# Reading an antibody interface with a dioxygenase LigA domain

The starting design is an antibody Fv that sits against a largely helical site on its target, an extradiol ring-cleavage dioxygenase LigAB LigA subunit domain-containing protein from Chloroflexota.

Target sequence: MPTRGIDELVWMALTDSAFREQLLNGHRREVLASLSLTEMEQQAVMAVKADTLEDFAGALCRPAFSMVACL

Starting design: VH: QVQLVQSGAEVKKPGASVKVSCKAFGYTFTSYLLHWVRQAPGQGLEWVGWITPDGGITNYAQKFQGRVTMTRDTSISTAYMELSRLRSDDTAVYYCARVVFDYYSGRYLDYWGQGTMVTVSS VL: DIQMTQSPSSVSASVGDRVTIACRASQSISSYLNWYQQRPGKAPQLLIYAASTLQSGVPSRFSGSGSGTDFTLTINSLQPEDFATYYCQQSRTLRFTFGGGTKLEIK

In silico complex, binder last:
Amino acid sequence: MPTRGIDELVWMALTDSAFREQLLNGHRREVLASLSLTEMEQQAVMAVKADTLEDFAGALCRPAFSMVACL
Amino acid sequence: QVQLVQSGAEVKKPGASVKVSCKAFGYTFTSYLLHWVRQAPGQGLEWVGWITPDGGITNYAQKFQGRVTMTRDTSISTAYMELSRLRSDDTAVYYCARVVFDYYSGRYLDYWGQGTMVTVSS
Amino acid sequence: DIQMTQSPSSVSASVGDRVTIACRASQSISSYLNWYQQRPGKAPQLLIYAASTLQSGVPSRFSGSGSGTDFTLTINSLQPEDFATYYCQQSRTLRFTFGGGTKLEIK
């Protein structure tokens, strides 16, 4: 599973509160433009509906991912 | 020159609370998560939890949920761990440690505080 | 959470010996396994990360191997300063868990 971009996304959201806010509050597409996500990664990220980073990351925490989002 | 300097040893009675501090030097405090790890005398390392650089998100080991609170004050580059309703099996050295993230090499605790001994006795 | 089982709990060896310490995870952690060294009375220090990468300043007599669930720390040609306790730790998740430790005693 190509999850490198998702891993970087979650880490940025853990360490940058402005980025986290934009990721969760309607500006997600804009912040993703600065990342090197694959089409599949971008579609998976855009499909997540969550109000907190914990819920957002939890939706992406899958057994198939090597290190993603399992906070 | 990275350094984490913790507050001094504490002696507490059962039922009390303790708050341990961890002051950071030599790096951008607001760019790194901090973890807390404890070690009872003669025992192994036990993860307590972590806190984001802005203090907005915390995550605690299940056994400490409801008794531990982690905070930070970025104006003085200091993190805190408070443990309440202390009991004798909370006697341990408490460490703060900085985590490094690298996608390829993972996550690891590269710098540790010197530890704070908390003794809980009647 | 991911359980880490470490063996042996202690080992006694002579200077110059090869010592091997094992660590097993309850589920696959890929290569997200770290080793820490703790000398008596001191905080732990990072020794190896990503299963096999030596931290800067760590002597080449230390090596790590493994992937998935089974991992090994090897010390070749044991030195007196290697008297310490060694811990493995998974970082597959940020909810870190540690092995029980291996106390290395020098004869």

Numbering is sequential along each chain, and antibody residues are marked heavy or light. CDR-H2 lies against target Leu14 and Thr15, with heavy Asp54 forming a salt bridge to target Arg20. Heavy Leu33, heavy Phe101 and light Leu94 gather around target Trp11. CDR-H3 also reaches target Arg4 and Asp7, while the light chain meets target Met67 and Leu71.

All structures and binding outcomes here are computed predictions, untested by experiment. Each step mutates the parent sequence, meaning the best design so far.

## Step 1

What does heavy F101M do in CDR-H3?

Prediction: The modelled interaction gets stronger. Phenylalanine rests against target Asp7 and Trp11, whereas methionine keeps only Trp11. However, heavy Leu33 now reaches target Leu14, and light Leu94 reaches target Val68. A flexible side chain may let the neighboring loops settle closer. The mutation is carried forward.

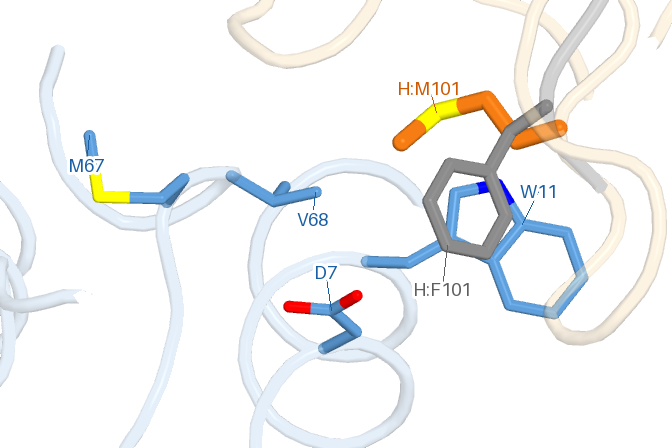
Heavy F101M with target Asp7, Trp11, Met67 and Val68, showing the old side chain in gray, the new in orange and target residues in blue. Dashes in these pictures mark polar contacts in a single prediction; some don't hold up in repeat predictions, and the text doesn't count them.

## Step 2

How do heavy W50L and light T93S fare together?

Prediction: Computed binding goes down sharply. In the parent sequence, heavy Trp50 contacts target Leu14 and Leu71, and light Thr93 contacts target Met67. The variant cannot be placed reliably. Both mutations remove nonpolar surface, but their effects cannot be separated, and neither is kept.

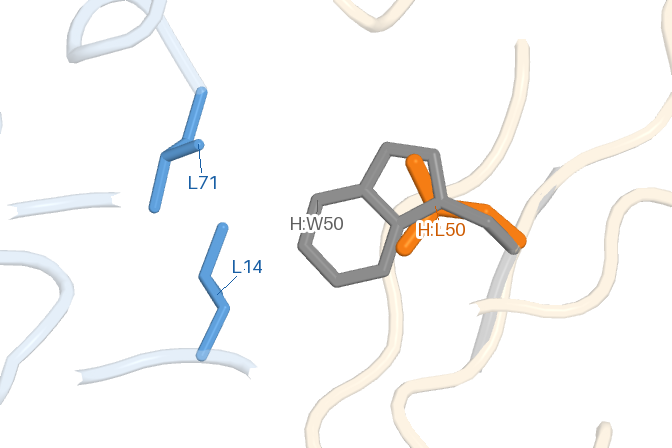
Heavy W50L, overlaid on the earlier pose, with target Leu14 and Leu71.

## Step 3

What follows from heavy D54N in CDR-H2?

Prediction: The variant is far less likely to bind, by the model, and has no dependable pose. Asparagine is about the size of aspartate but lacks the charge that pairs with target Arg20, which suggests that the salt bridge matters. Aspartate stays.

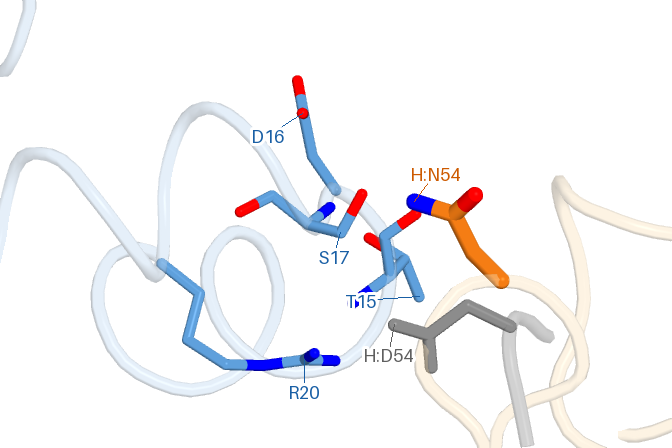
Heavy D54N, overlaid on the earlier pose, with target Thr15, Asp16, Ser17 and Arg20.

## Step 4

What if heavy W50V is combined with heavy N59L?

Prediction: The pair scores far below the parent sequence and is dropped. Valine loses tryptophan's contacts with target Leu14 and Leu71, and heavy Ile57 loses target Arg20. Heavy Leu59 does lie against target Leu71, which asparagine only grazed. Losing the large ring is a plausible cause, though this step does not isolate it.

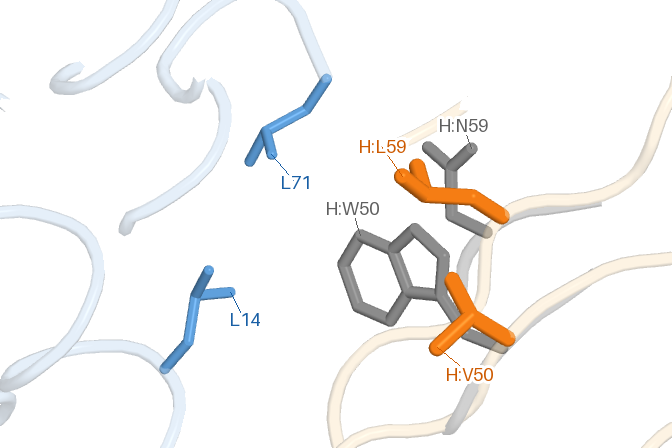
Heavy W50V and N59L with target Leu14 and Leu71.

## Step 5

How does the design respond to heavy Y104R in CDR-H3?

Prediction: Computed binding is about unchanged. Tyrosine lies against target Pro2 in the parent sequence, while arginine just brushes target Met1. This contact near the target's N-terminus seems to contribute little. Tyrosine is retained.

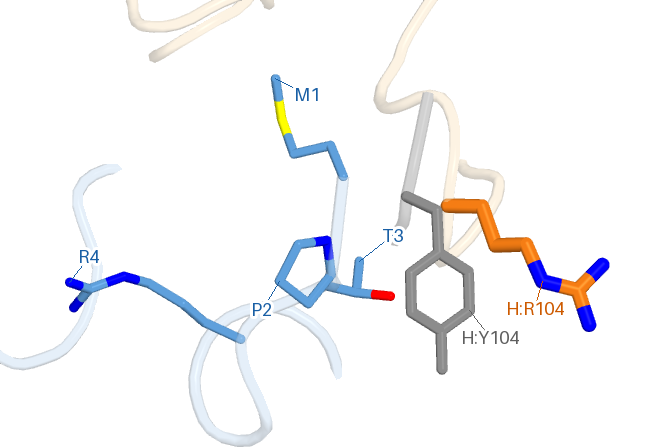
Heavy Y104R with target Met1, Pro2, Thr3 and Arg4.

## Step 6

What comes of heavy I57L, an exchange of isomers in CDR-H2?

Prediction: The modelled interaction gets weaker. Both side chains touch target Arg20, Leu53 and Glu54, so the contacts do not explain the difference. Isoleucine, which branches closer to the backbone, remains.

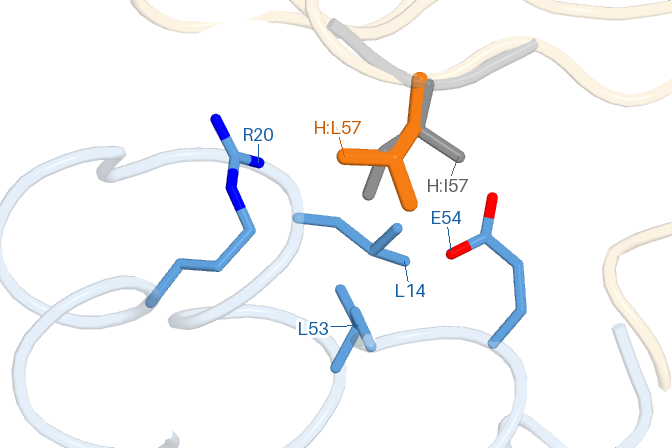
Heavy I57L with target Leu14, Arg20, Leu53 and Glu54.

## Step 7

Where does light R95I in CDR-L3 leave the design?

Prediction: It scores below the parent sequence. Arginine lies against target Leu71, but isoleucine finds no lasting contact, and heavy Leu33 loses target Leu14. Arginine's long chain may offer reach that the shorter residue lacks. The mutation is discarded.

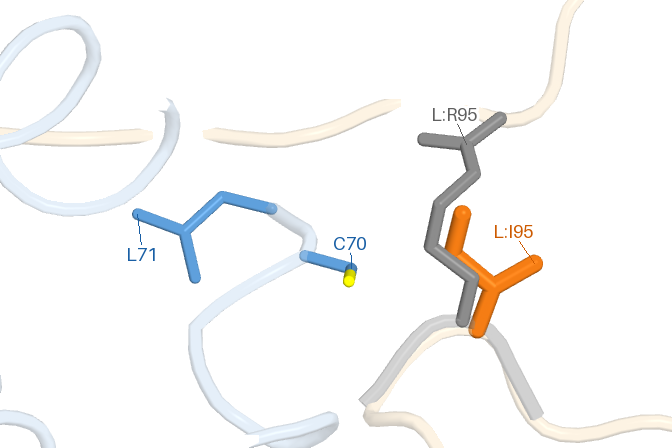
Light R95I with target Cys70 and Leu71.

## Step 8

What happens with heavy P53L in CDR-H2?

Prediction: Computed binding goes down. Leucine gives up proline's contact with target Thr15. Next door, heavy Asp54 trades its salt bridge to target Arg20 for hydrogen bonds to the side chain and backbone of target Ser17. Proline's rigid ring may help aim the aspartate, and it stays.

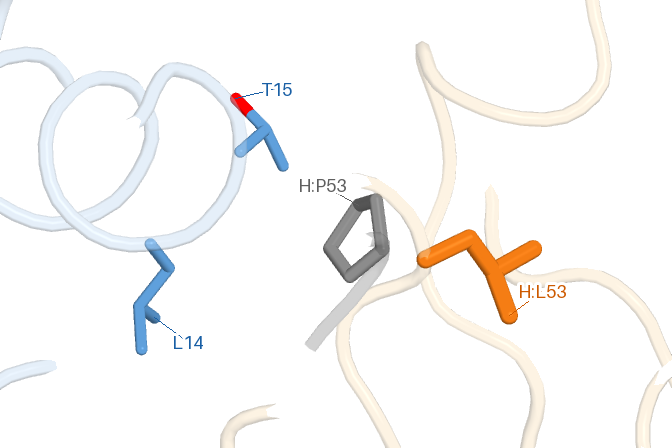
Heavy P53L with target Leu14 and Thr15.

## Step 9

What is the effect of heavy D54F?

Prediction: The modelled interaction gets much weaker, and no reliable pose emerges. Phenylalanine adds bulk and cannot form the salt bridge to target Arg20. As with asparagine, the missing charge is a likely cause. The parent sequence stands.

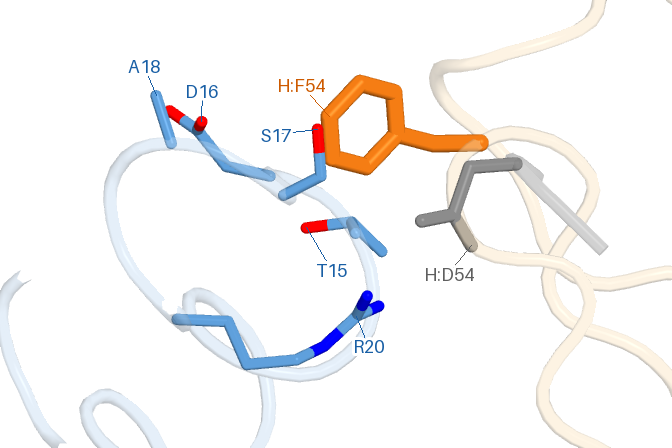
Heavy D54F, overlaid on the earlier pose, with target Thr15 through Ala18 and Arg20.

## Step 10

How does heavy W50P fare?

Prediction: It scores far below the parent sequence, with no trustworthy placement, and is dropped. Proline probably cannot span target Leu14 and Leu71 as tryptophan does, and may also strain the backbone. All three replacements tried here are smaller, consistent with a need for the broad ring.

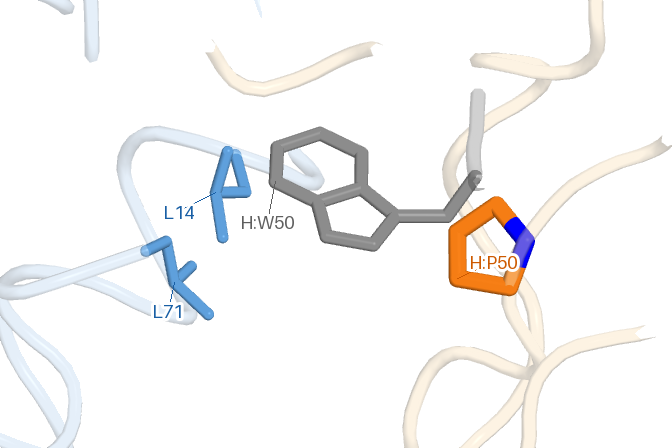
Heavy W50P with target Leu14 and Leu71.

## Step 11

What does heavy S105G do in CDR-H3?

Prediction: Computed binding goes up. Serine has no persistent target contact, while glycine skims target Arg4, and heavy Asp54 gains a contact with target Ser17. These small changes explain little, though glycine's backbone freedom may ease the loop into place. This becomes the parent sequence.

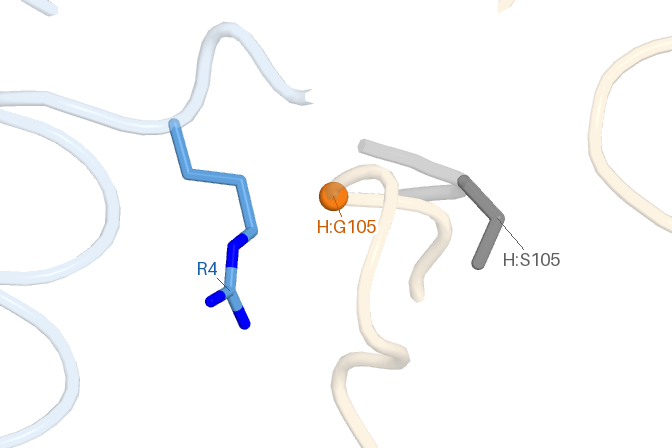
Heavy S105G with target Arg4, the old binder overlaid on the new pose.

## Step 12

What follows from heavy V99S at the base of CDR-H3?

Prediction: By the model, the variant is much less likely to bind. Valine sits against target Trp11, and with serine the complex has no reliable arrangement. A small polar group presumably covers that ring less well in this parent sequence, which is left unchanged.

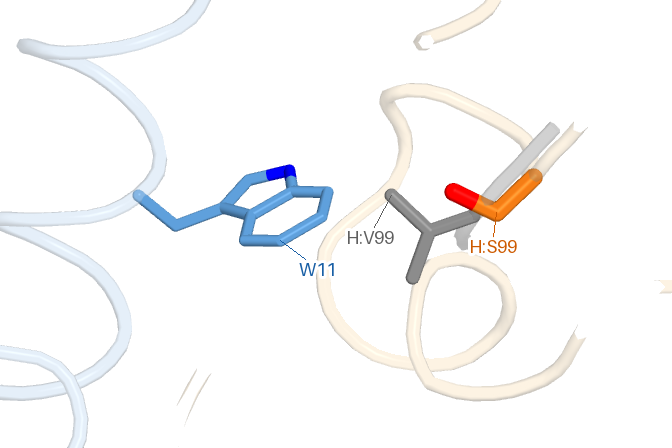
Heavy V99S with target Trp11.

## Step 13

How does heavy D54N behave now that heavy Gly105 is present?

Prediction: Computed binding again falls steeply. Aspartate touches target Ser17 and pairs with target Arg20, whereas the asparagine variant cannot be placed with confidence. The repeat supports a need for negative charge, and aspartate is kept.

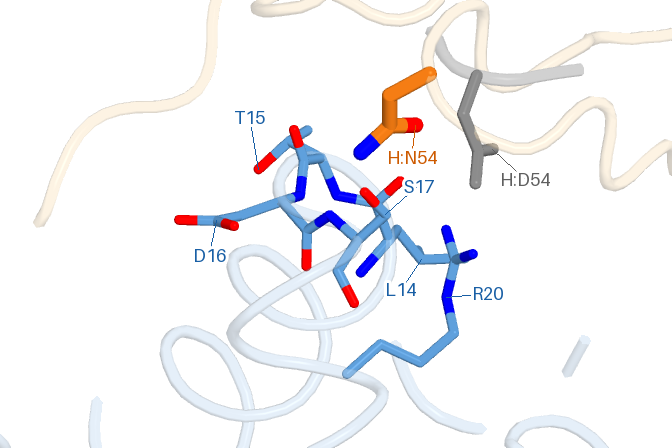
Heavy D54N, overlaid on the earlier pose, with target Leu14 through Ser17 and Arg20.

## Step 14

What do heavy L33Q and heavy M101L do together?

Prediction: The modelled interaction gets far weaker, leaving the pose uncertain. In the parent sequence, heavy Leu33 in CDR-H1 meets target Leu14, and heavy Met101 meets target Trp11. Glutamine's polarity or leucine's branching could upset this hydrophobic patch. Neither can be singled out, and both are dropped.

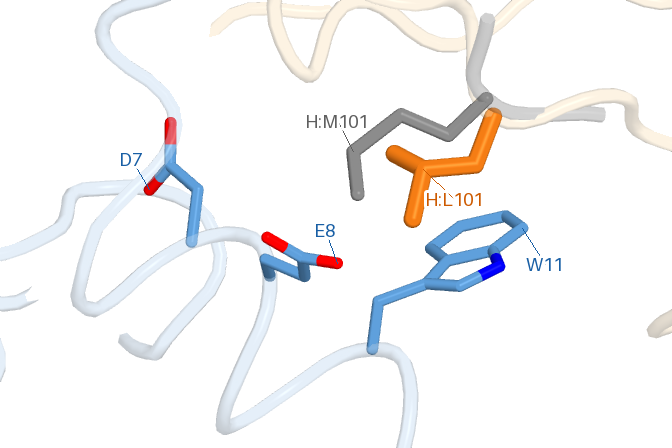
Heavy M101L, overlaid on the earlier pose, with target Asp7, Glu8 and Trp11.

## Step 15

What if heavy G56I in CDR-H2 is combined with heavy V99S?

Prediction: The pair scores above the parent sequence, and both are carried forward. Isoleucine grazes target Arg20 where glycine had no regular contact, while serine touches target Trp11 more lightly than valine did. Elsewhere, heavy Leu33 gains target Trp11, heavy Ile57 gains target Leu14, and heavy Met101 gains target Asp7.

Heavy V99S alone scores far below the same parent, so its effect depends on heavy position 56, perhaps through a shift in how the loops sit. Without a test of heavy G56I alone, the serine could be either helpful or merely tolerated.

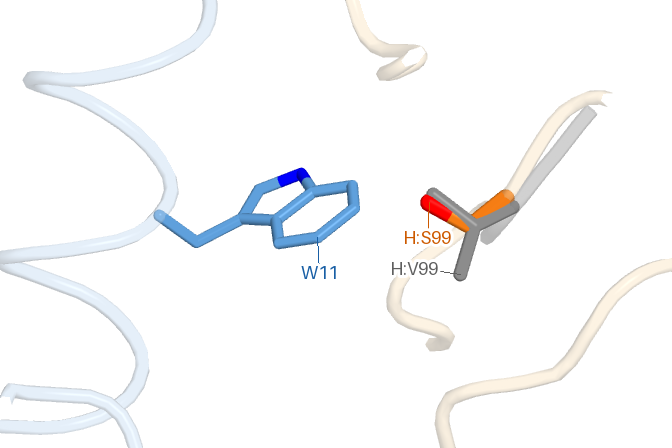
Heavy V99S with target Trp11.

## Step 16

What comes of heavy I56Q?

Prediction: Computed binding holds about level. Glutamine, like isoleucine, only brushes target Arg20, so a specifically hydrophobic contact seems unnecessary here. The parent sequence keeps isoleucine.

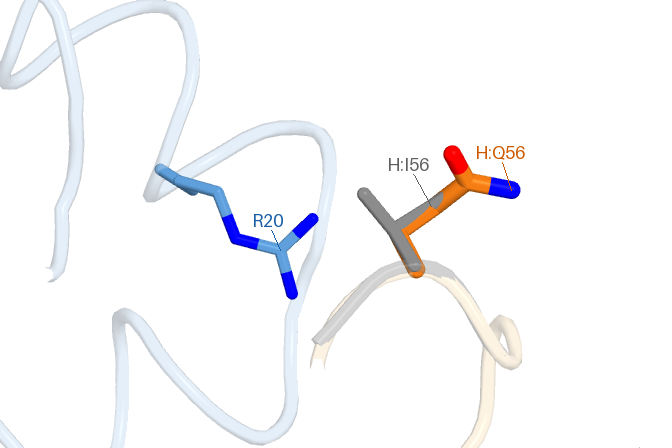
Heavy I56Q with target Arg20.

## What the predictions favor

The best design comes from step 15 and carries heavy G56I, V99S, F101M and S105G. It scores far above the starting design, and its interface is predicted with confidence.

Final design: VH: QVQLVQSGAEVKKPGASVKVSCKAFGYTFTSYLLHWVRQAPGQGLEWVGWITPDGIITNYAQKFQGRVTMTRDTSISTAYMELSRLRSDDTAVYYCARSVMDYYGGRYLDYWGQGTMVTVSS VL: DIQMTQSPSSVSASVGDRVTIACRASQSISSYLNWYQQRPGKAPQLLIYAASTLQSGVPSRFSGSGSGTDFTLTINSLQPEDFATYYCQQSRTLRFTFGGGTKLEIK

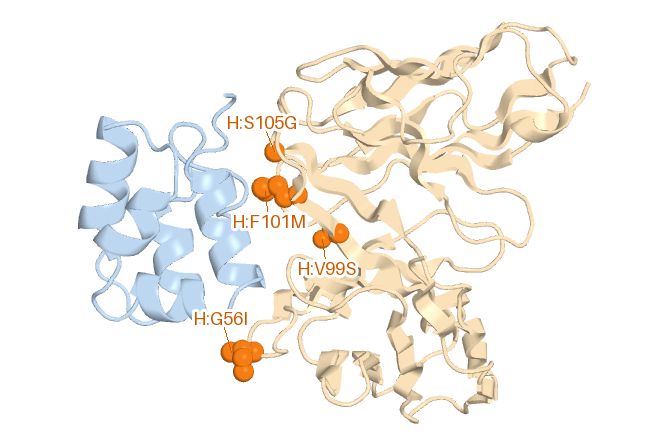
The whole final complex, with the target pale blue, the binder pale orange and side chains that differ from the start as orange spheres.

In CDR-H2, the predictions favor a negative charge at heavy Asp54 facing target Arg20, and a broad aromatic at heavy Trp50 spanning target Leu14 and Leu71. Rigid heavy Pro53 and beta-branched heavy Ile57 are each preferred to leucine.

Around target Trp11, they favor nonpolar cover from heavy Leu33, light Leu94 and a flexible heavy Met101. Glycine suits heavy position 105, and arginine is preferred to isoleucine at light position 95. The final model also pairs heavy Arg107 with target Asp7, although no step tests that salt bridge.

Heavy positions 56 and 104 each tolerate a quite different side chain. The changes to avoid, by the model, are removing the charge of heavy Asp54, shrinking heavy Trp50, and introducing heavy Ser99 without the accompanying change at heavy position 56.